# A minibinder for a nuclear transport factor 2 family protein

The surface covered by the binder combined a run of strands, the turn between two of them, a short helix and neighbouring loops. It belonged to a nuclear transport factor 2 family protein from Pseudomonadota, and it offered both nonpolar side chains and exposed backbone. All structures and binding effects described here were computed, not measured in a laboratory.

Target sequence: MMSKWRWLLTTICAGCSGLLLAAEPDWQAQLRAQADRWDKAIVARQATEIEANMSEDFRQIDSAGGTRDGQAFLVAILDPKLQIDPYTVEDFDIRRYGDVALLSGRTQMTGHYDGAAFSSHYRYIDVYALQDGQWRVVSVQITPVRE

Starting binder sequence: GIDAQAEIREAVDTFDTYTGMGLITPGNKEYFARHFADKLAEKLALELSDEEAERYRAELLALLRAR

Predicted starting complex, target first:
Amino acid sequence: MMSKWRWLLTTICAGCSGLLLAAEPDWQAQLRAQADRWDKAIVARQATEIEANMSEDFRQIDSAGGTRDGQAFLVAILDPKLQIDPYTVEDFDIRRYGDVALLSGRTQMTGHYDGAAFSSHYRYIDVYALQDGQWRVVSVQITPVRE
Amino acid sequence: GIDAQAEIREAVDTFDTYTGMGLITPGNKEYFARHFADKLAEKLALELSDEEAERYRAELLALLRAR
């Protein structure tokens, strides 16, 4: 009766089961779907869709402490020798503070670069800001997960 | 002709980029270092002698192992 359901805010009296049915807020559902579309666009190498999700001042902080602006990030992701397999996110968490949202999770990413396979386990944070009524990812960062 | 030193610089930059992006890890570093070096040699051998290509392969491999 819950999970993907649209939550109707209903206060159930104390005499009922203590289970409160909660739906994901509209902003949270929207941003979760937007982040999923971004991930899929990256796998599908859809440059226009990837860039449209990013702010003009987008910055990546990488696992070695370096930084990349949006253009450098796009060049790296769209390298024709790079093939990223479809991936999912574990332990997804989304938190909102006014016009800023913090999206985090763990990814076991696989793919190939120039025919050589890779497998990478990392925890990420993607920071989104609401700009002119549209959420844009403004900063991304990863930390490798030790196994 | 082909500029082997420019190819090496580009390969090192790419290796560093994908290390930072988490594709190259401590666990697969040696595998990728060899892979990048082999691909360089393959490319260079189209225009250079096998001996020259092998010398550049060894140079790139050493640079990537040191990182």

The 67-residue binder had three helices and met the target with the first two and their connecting loop. Each candidate was made from the current lead, the best design up to that point, and compared with it.

## The first helix and the target's Asp114 turn

The first candidate combined Y18F and G20N, both in helix 1, and ranked far lower than the starting design. Binder position 18 lost its hydrogen bond to the backbone of target Ala76, while Asn20 kept the bonds to target Ser63 and added contact with Asp62. Either replacement could have caused the drop.

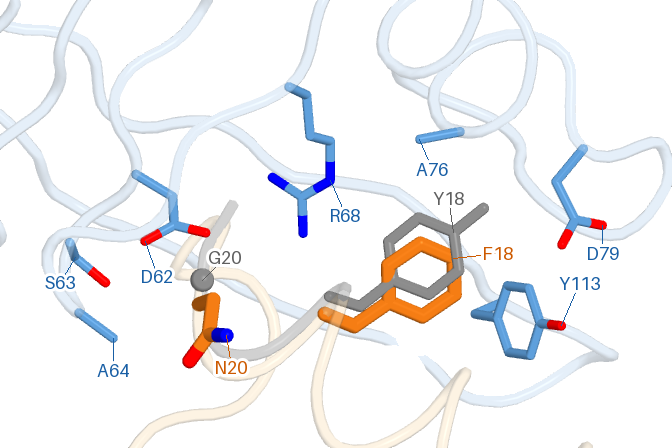
Y18F and G20N near target Asp62, Ser63, Ala76 and Tyr113, with old side chains gray, new ones orange and target residues blue. These views use one predicted model apiece and draw its polar contacts as dashes; the description keeps to bonds found in a majority of the models.

H35I, in helix 2, was predicted to weaken binding greatly. The histidine had hydrogen-bonded to the backbone of target Asp114 and rested against Ala116. Isoleucine, whose side chain cannot form that bond, met Tyr113 instead. A new salt bridge between binder Asp16 and target Arg68 evidently did not compensate.

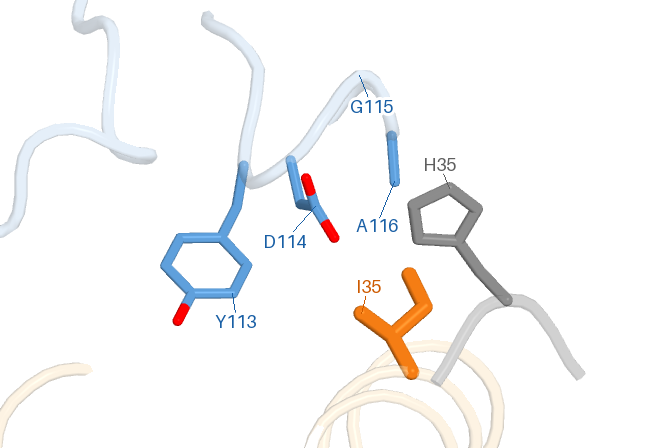
H35I beside target Tyr113, Asp114 and Ala116.

The predicted effect of F32N was strongly negative. The helix 2 phenylalanine had covered target Ala116, Ala117 and Phe118, whereas the asparagine could not be placed with confidence. A small polar amide was probably a poor match for this nonpolar stretch.

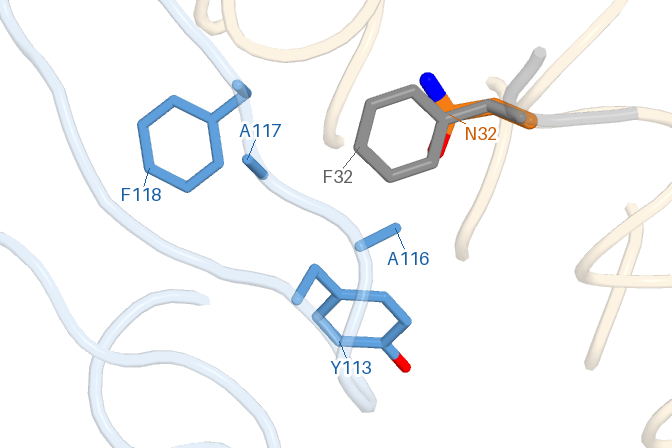
F32N near target Ala116, Ala117 and Phe118.

K39H also scored far below the current lead. The lysine, further along helix 2, had lain against target Asp114, which histidine only grazed. Lysine's reach and positive charge may both have suited that acidic turn.

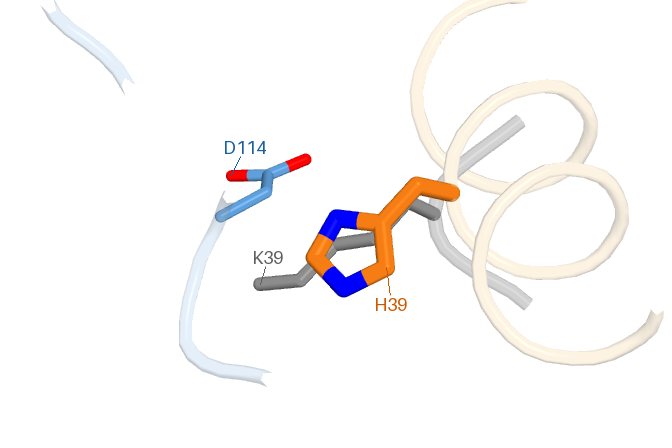
K39H beside target Asp114.

## The target's strand edge and helix

N28Q ranked higher and became the current lead. Asparagine at this helix 2 position had only brushed target Phe118. Glutamine, one carbon longer, settled against the ring and hydrogen-bonded to the backbone of Ser119, suggesting that reach mattered. Binder Met21 also gained contact with target Phe73.

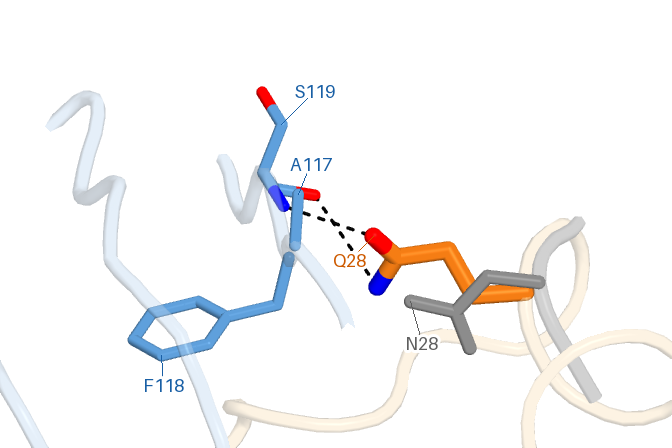
N28Q alongside target Phe118 and Ser119.

Pairing Y18F with the loop replacement I24S gave a negative predicted effect. Binder Phe18 exchanged target Ala76 for Phe118, while binder Gln28 lost its packing against that same ring. Ser24 made only faint contact with target Ser120, where isoleucine had made no steady contact. The two replacements' shares could not be separated.

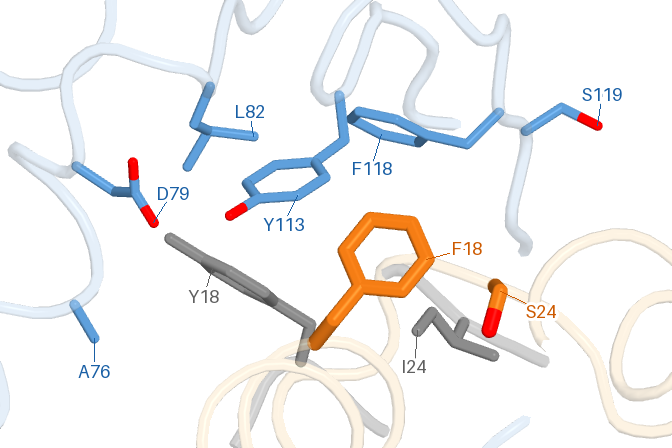
Y18F and I24S with target Ala76, Tyr113, Phe118 and Ser119.

The candidate with I24S and R57K ranked much worse. Binder Ser24 skimmed target Ser119, and neither arginine nor lysine at position 57, in helix 3, engaged the target steadily. The contacts did not explain the loss.

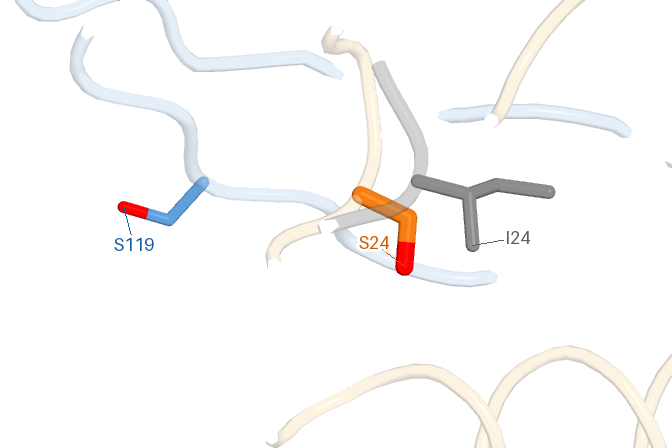
I24S near target Ser119.

M21L scored below the current lead. Methionine in helix 1 had spanned Phe73 and Ala76 on the target's helix, but leucine retained only Phe73. The shorter, branched chain probably fitted this site less well.

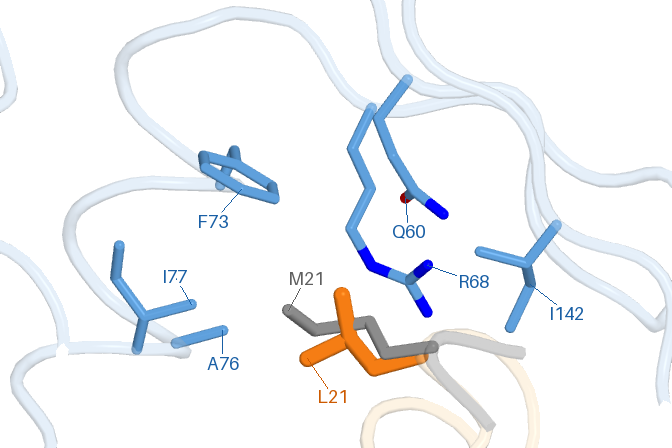
M21L among target Phe73, Ala76 and Ile77.

On its own, Y18F was predicted to weaken binding. The binder's ring still lay against target Ala76 and Tyr113 and now met Asp79, but without a hydroxyl it could not bond to the Ala76 backbone. In this setting, that bond appeared worth keeping.

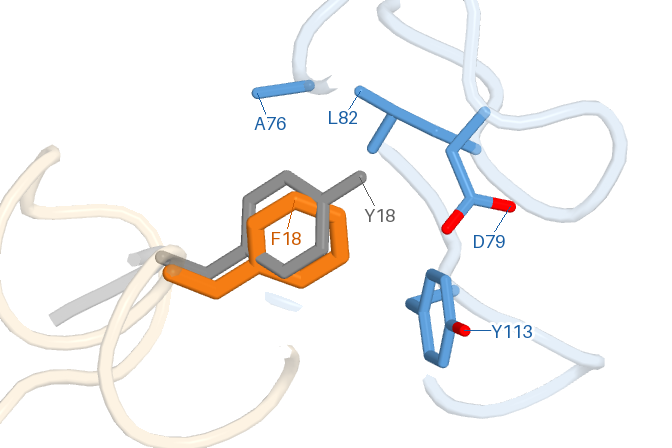
Y18F beside target Ala76, Asp79 and Tyr113.

## The target's Leu82 patch and the interface margins

G22F together with K43R ranked about level with the current lead and was not kept. At the end of helix 1, Phe22 reached target Leu82 and Phe118 but lost the backbone hydrogen bond that glycine had made to Ser120. Binder Arg43, in helix 2, came near the like-charged target Lys81. Gains and costs may have cancelled.

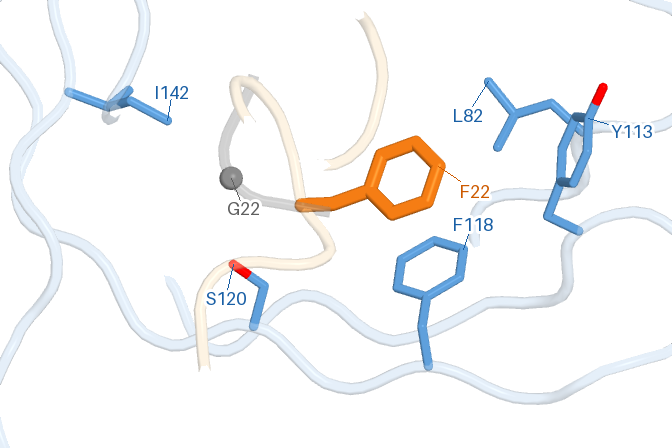
G22F near target Leu82, Phe118 and Ser120.

A58R left predicted binding essentially unchanged and was set aside. Neither side chain at this helix 3 position had steady contact with the target.

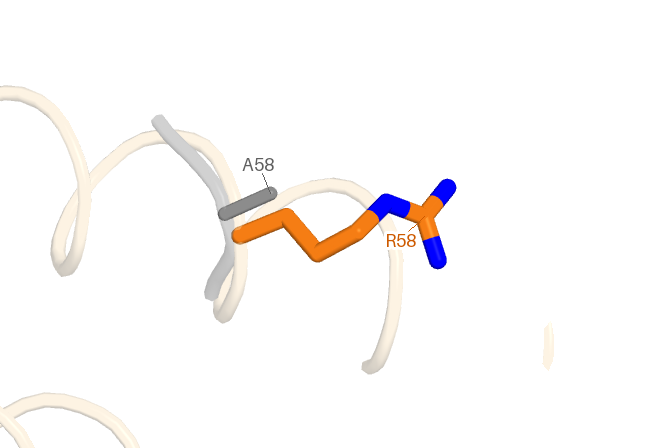
A58R, with no target residue close enough to draw.

The candidate combining G22F and I24S scored above the current lead and took its place. Binder Phe22 now lay among target Leu82, Ile84, Met109 and Phe118 while preserving the backbone bond to Ser120. Binder Ser24 lightly touched target Ser119 through His121, as well as Pro144. The ring plausibly filled a nonpolar hollow, perhaps helped by its smaller neighbour, but neither replacement was tested alone.

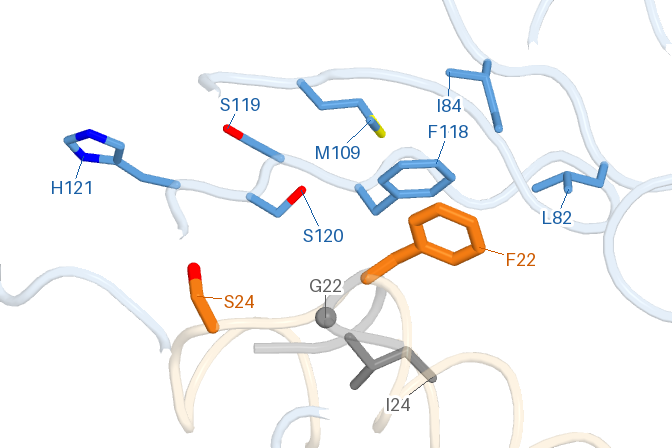
G22F and I24S with target Leu82, Ile84, Met109, Phe118 and Ser120.

With D16F, the predicted effect was sharply negative. The helix 1 aspartate had made only marginal contact with target Asp62, and phenylalanine found no steady partner. The contacts offered no clear reason for so large a drop.

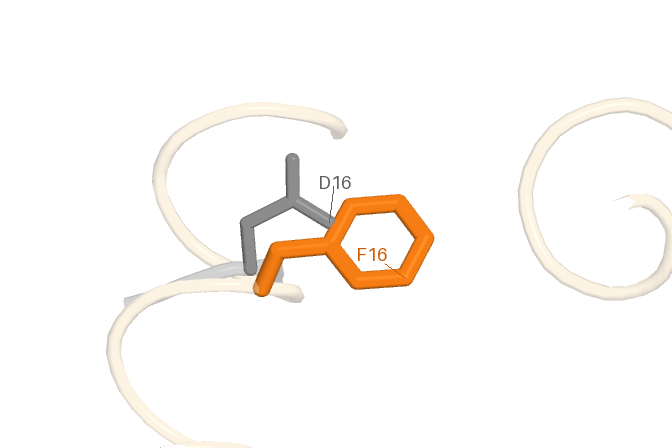
D16F, with no target residue within drawing distance.

Q28T ranked far lower. Threonine lay against target Phe118 but lost glutamine's contact with Ser119 and the bond to its backbone. Like the original asparagine, it was probably too short to make that bond.

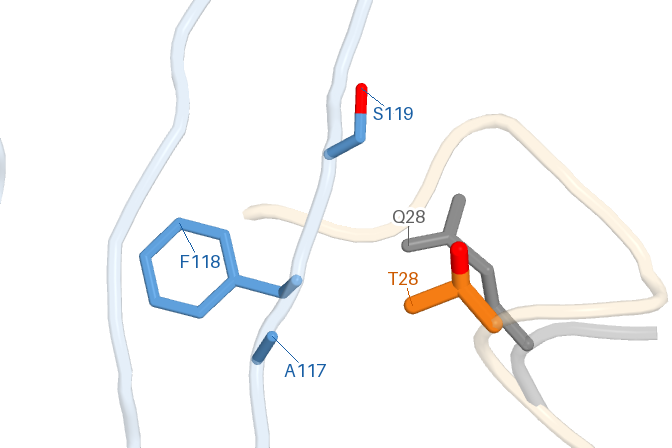
Q28T beside target Phe118 and Ser119.

A62R scored about the same as the current lead and was not carried forward. This helix 3 position had no steady target contact before or after, although binder Gln28 lost its packing against target Ser119.

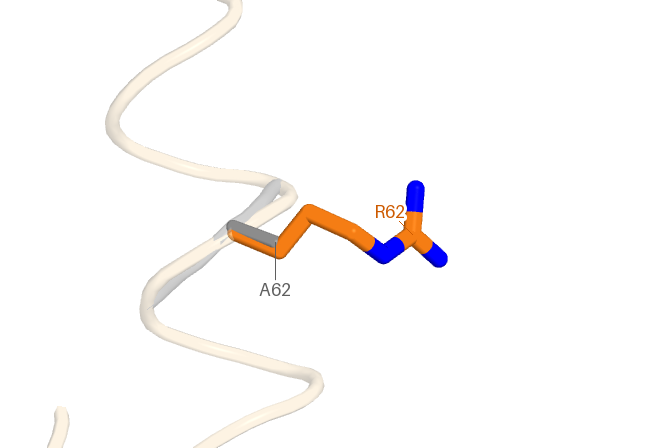
A62R, with no target residue near enough to show.

## The nonpolar centre

M21F was predicted to weaken binding substantially. The ring kept methionine's contacts with target Arg68, Phe73 and Ala76 and added Gln60 and Ile77, but binder Leu23 came away from target Phe118. A rigid ring may have displaced the adjoining loop. Taken with the leucine result, this suggested a site suited to a long, flexible chain.

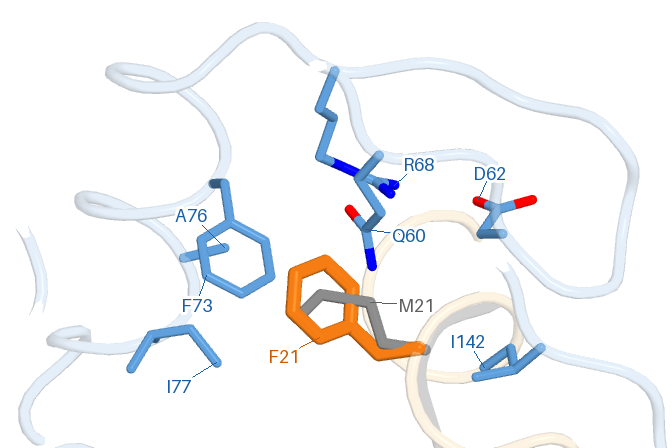
M21F among target Gln60, Arg68, Phe73, Ala76 and Ile77.

The helix 2 pair F32M and F36I ranked far worse. Binder Met32 kept target Tyr113 and Ala116 but lost Ala117 and Phe118, and binder Ile36 no longer reached Tyr113. Nonpolar character alone seemed insufficient without the breadth of the rings, though either loss could have dominated.

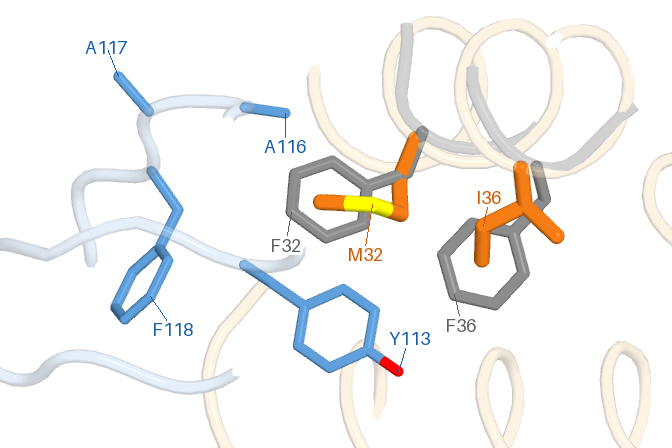
F32M and F36I facing target Tyr113, Ala116, Ala117 and Phe118.

F22N scored far below the current lead. Asparagine added hydrogen bonds to target Ser120 and the His121 backbone but left Leu82, Ile84, Met109 and Phe118. The new polar bonds apparently could not make up for uncovering that nonpolar patch.

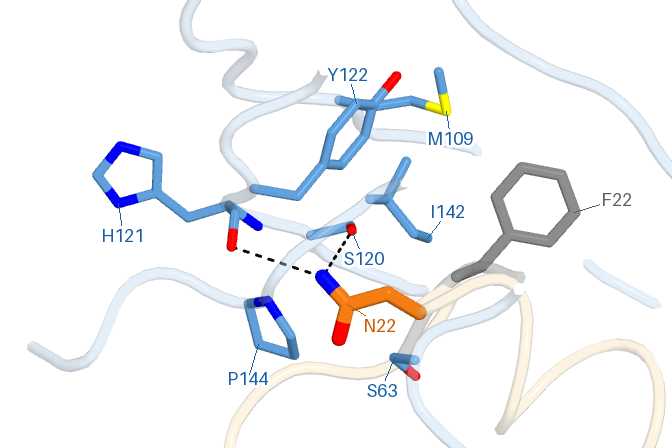
F22N near target Met109, Ser120, His121 and Pro144.

Y18F, now made alongside Phe22 and Ser24, ranked higher and became the current lead. The binder's tyrosine had hydrogen-bonded to target Asp79 and the Ala76 backbone and touched Leu82. Phenylalanine gave these up, stayed against Tyr113 and gained Phe118. Since Y18F had ranked lower earlier, even with Ser24, binder Phe22 may have been what made the nonpolar arrangement favourable.

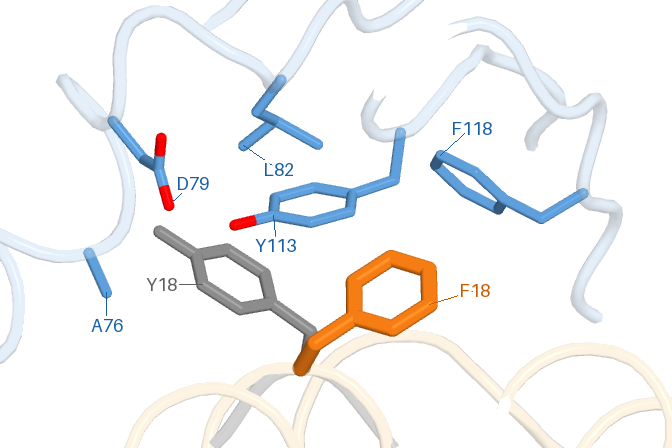
Y18F among target Ala76, Asp79, Leu82, Tyr113 and Phe118.

## The whole interface

The best design carried Y18F, G22F, I24S and N28Q. It ranked far above the starting design, and its interface was predicted with confidence.

Final binder sequence: GIDAQAEIREAVDTFDTFTGMFLSTPGQKEYFARHFADKLAEKLALELSDEEAERYRAELLALLRAR

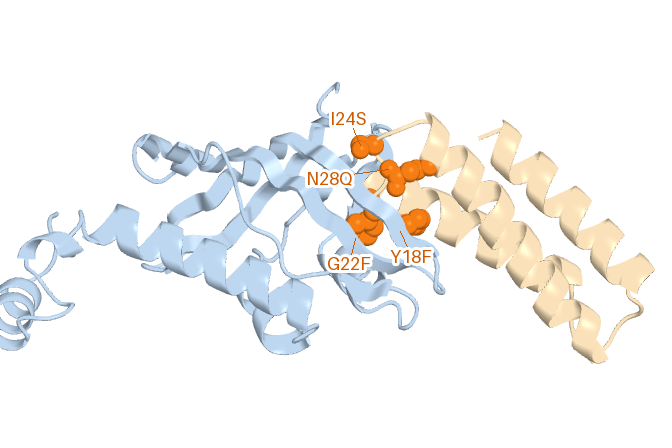
The final complex, with the target pale blue, the binder pale orange and side chains that differ from the start as orange spheres.

## What this target wants

The predictions favoured an aromatic cluster around target Tyr113 and Phe118. Binder Phe22 covered the target's Leu82, Ile84 and Met109 patch, with binder Phe32 along the Ala116 to Phe118 strand and Phe36 against Tyr113. Binder position 18 did better as tyrosine in the earlier setting and as phenylalanine once Phe22 and Ser24 were present. Against the target's helix, flexible Met21 outranked both leucine and phenylalanine.

Around that centre, the predictions favoured polar residues able to reach the target's backbone: binder Gln28 for Ser119 and His35 for Asp114, with Lys39 beside that aspartate. In the final model, binder Gly20 also bonded to target Ser63, Leu23 to Tyr122 and Ser24 to His121, although their separate contributions were not established.

The predictions argued against asparagine at binder positions 22 and 32, shorter side chains at 28 and 39, isoleucine at 35 and phenylalanine at 16. Arginine at 58 or 62, away from the target, brought no predicted gain. Extra contacts were an unreliable guide to rank, and the value of a replacement could depend on its neighbours.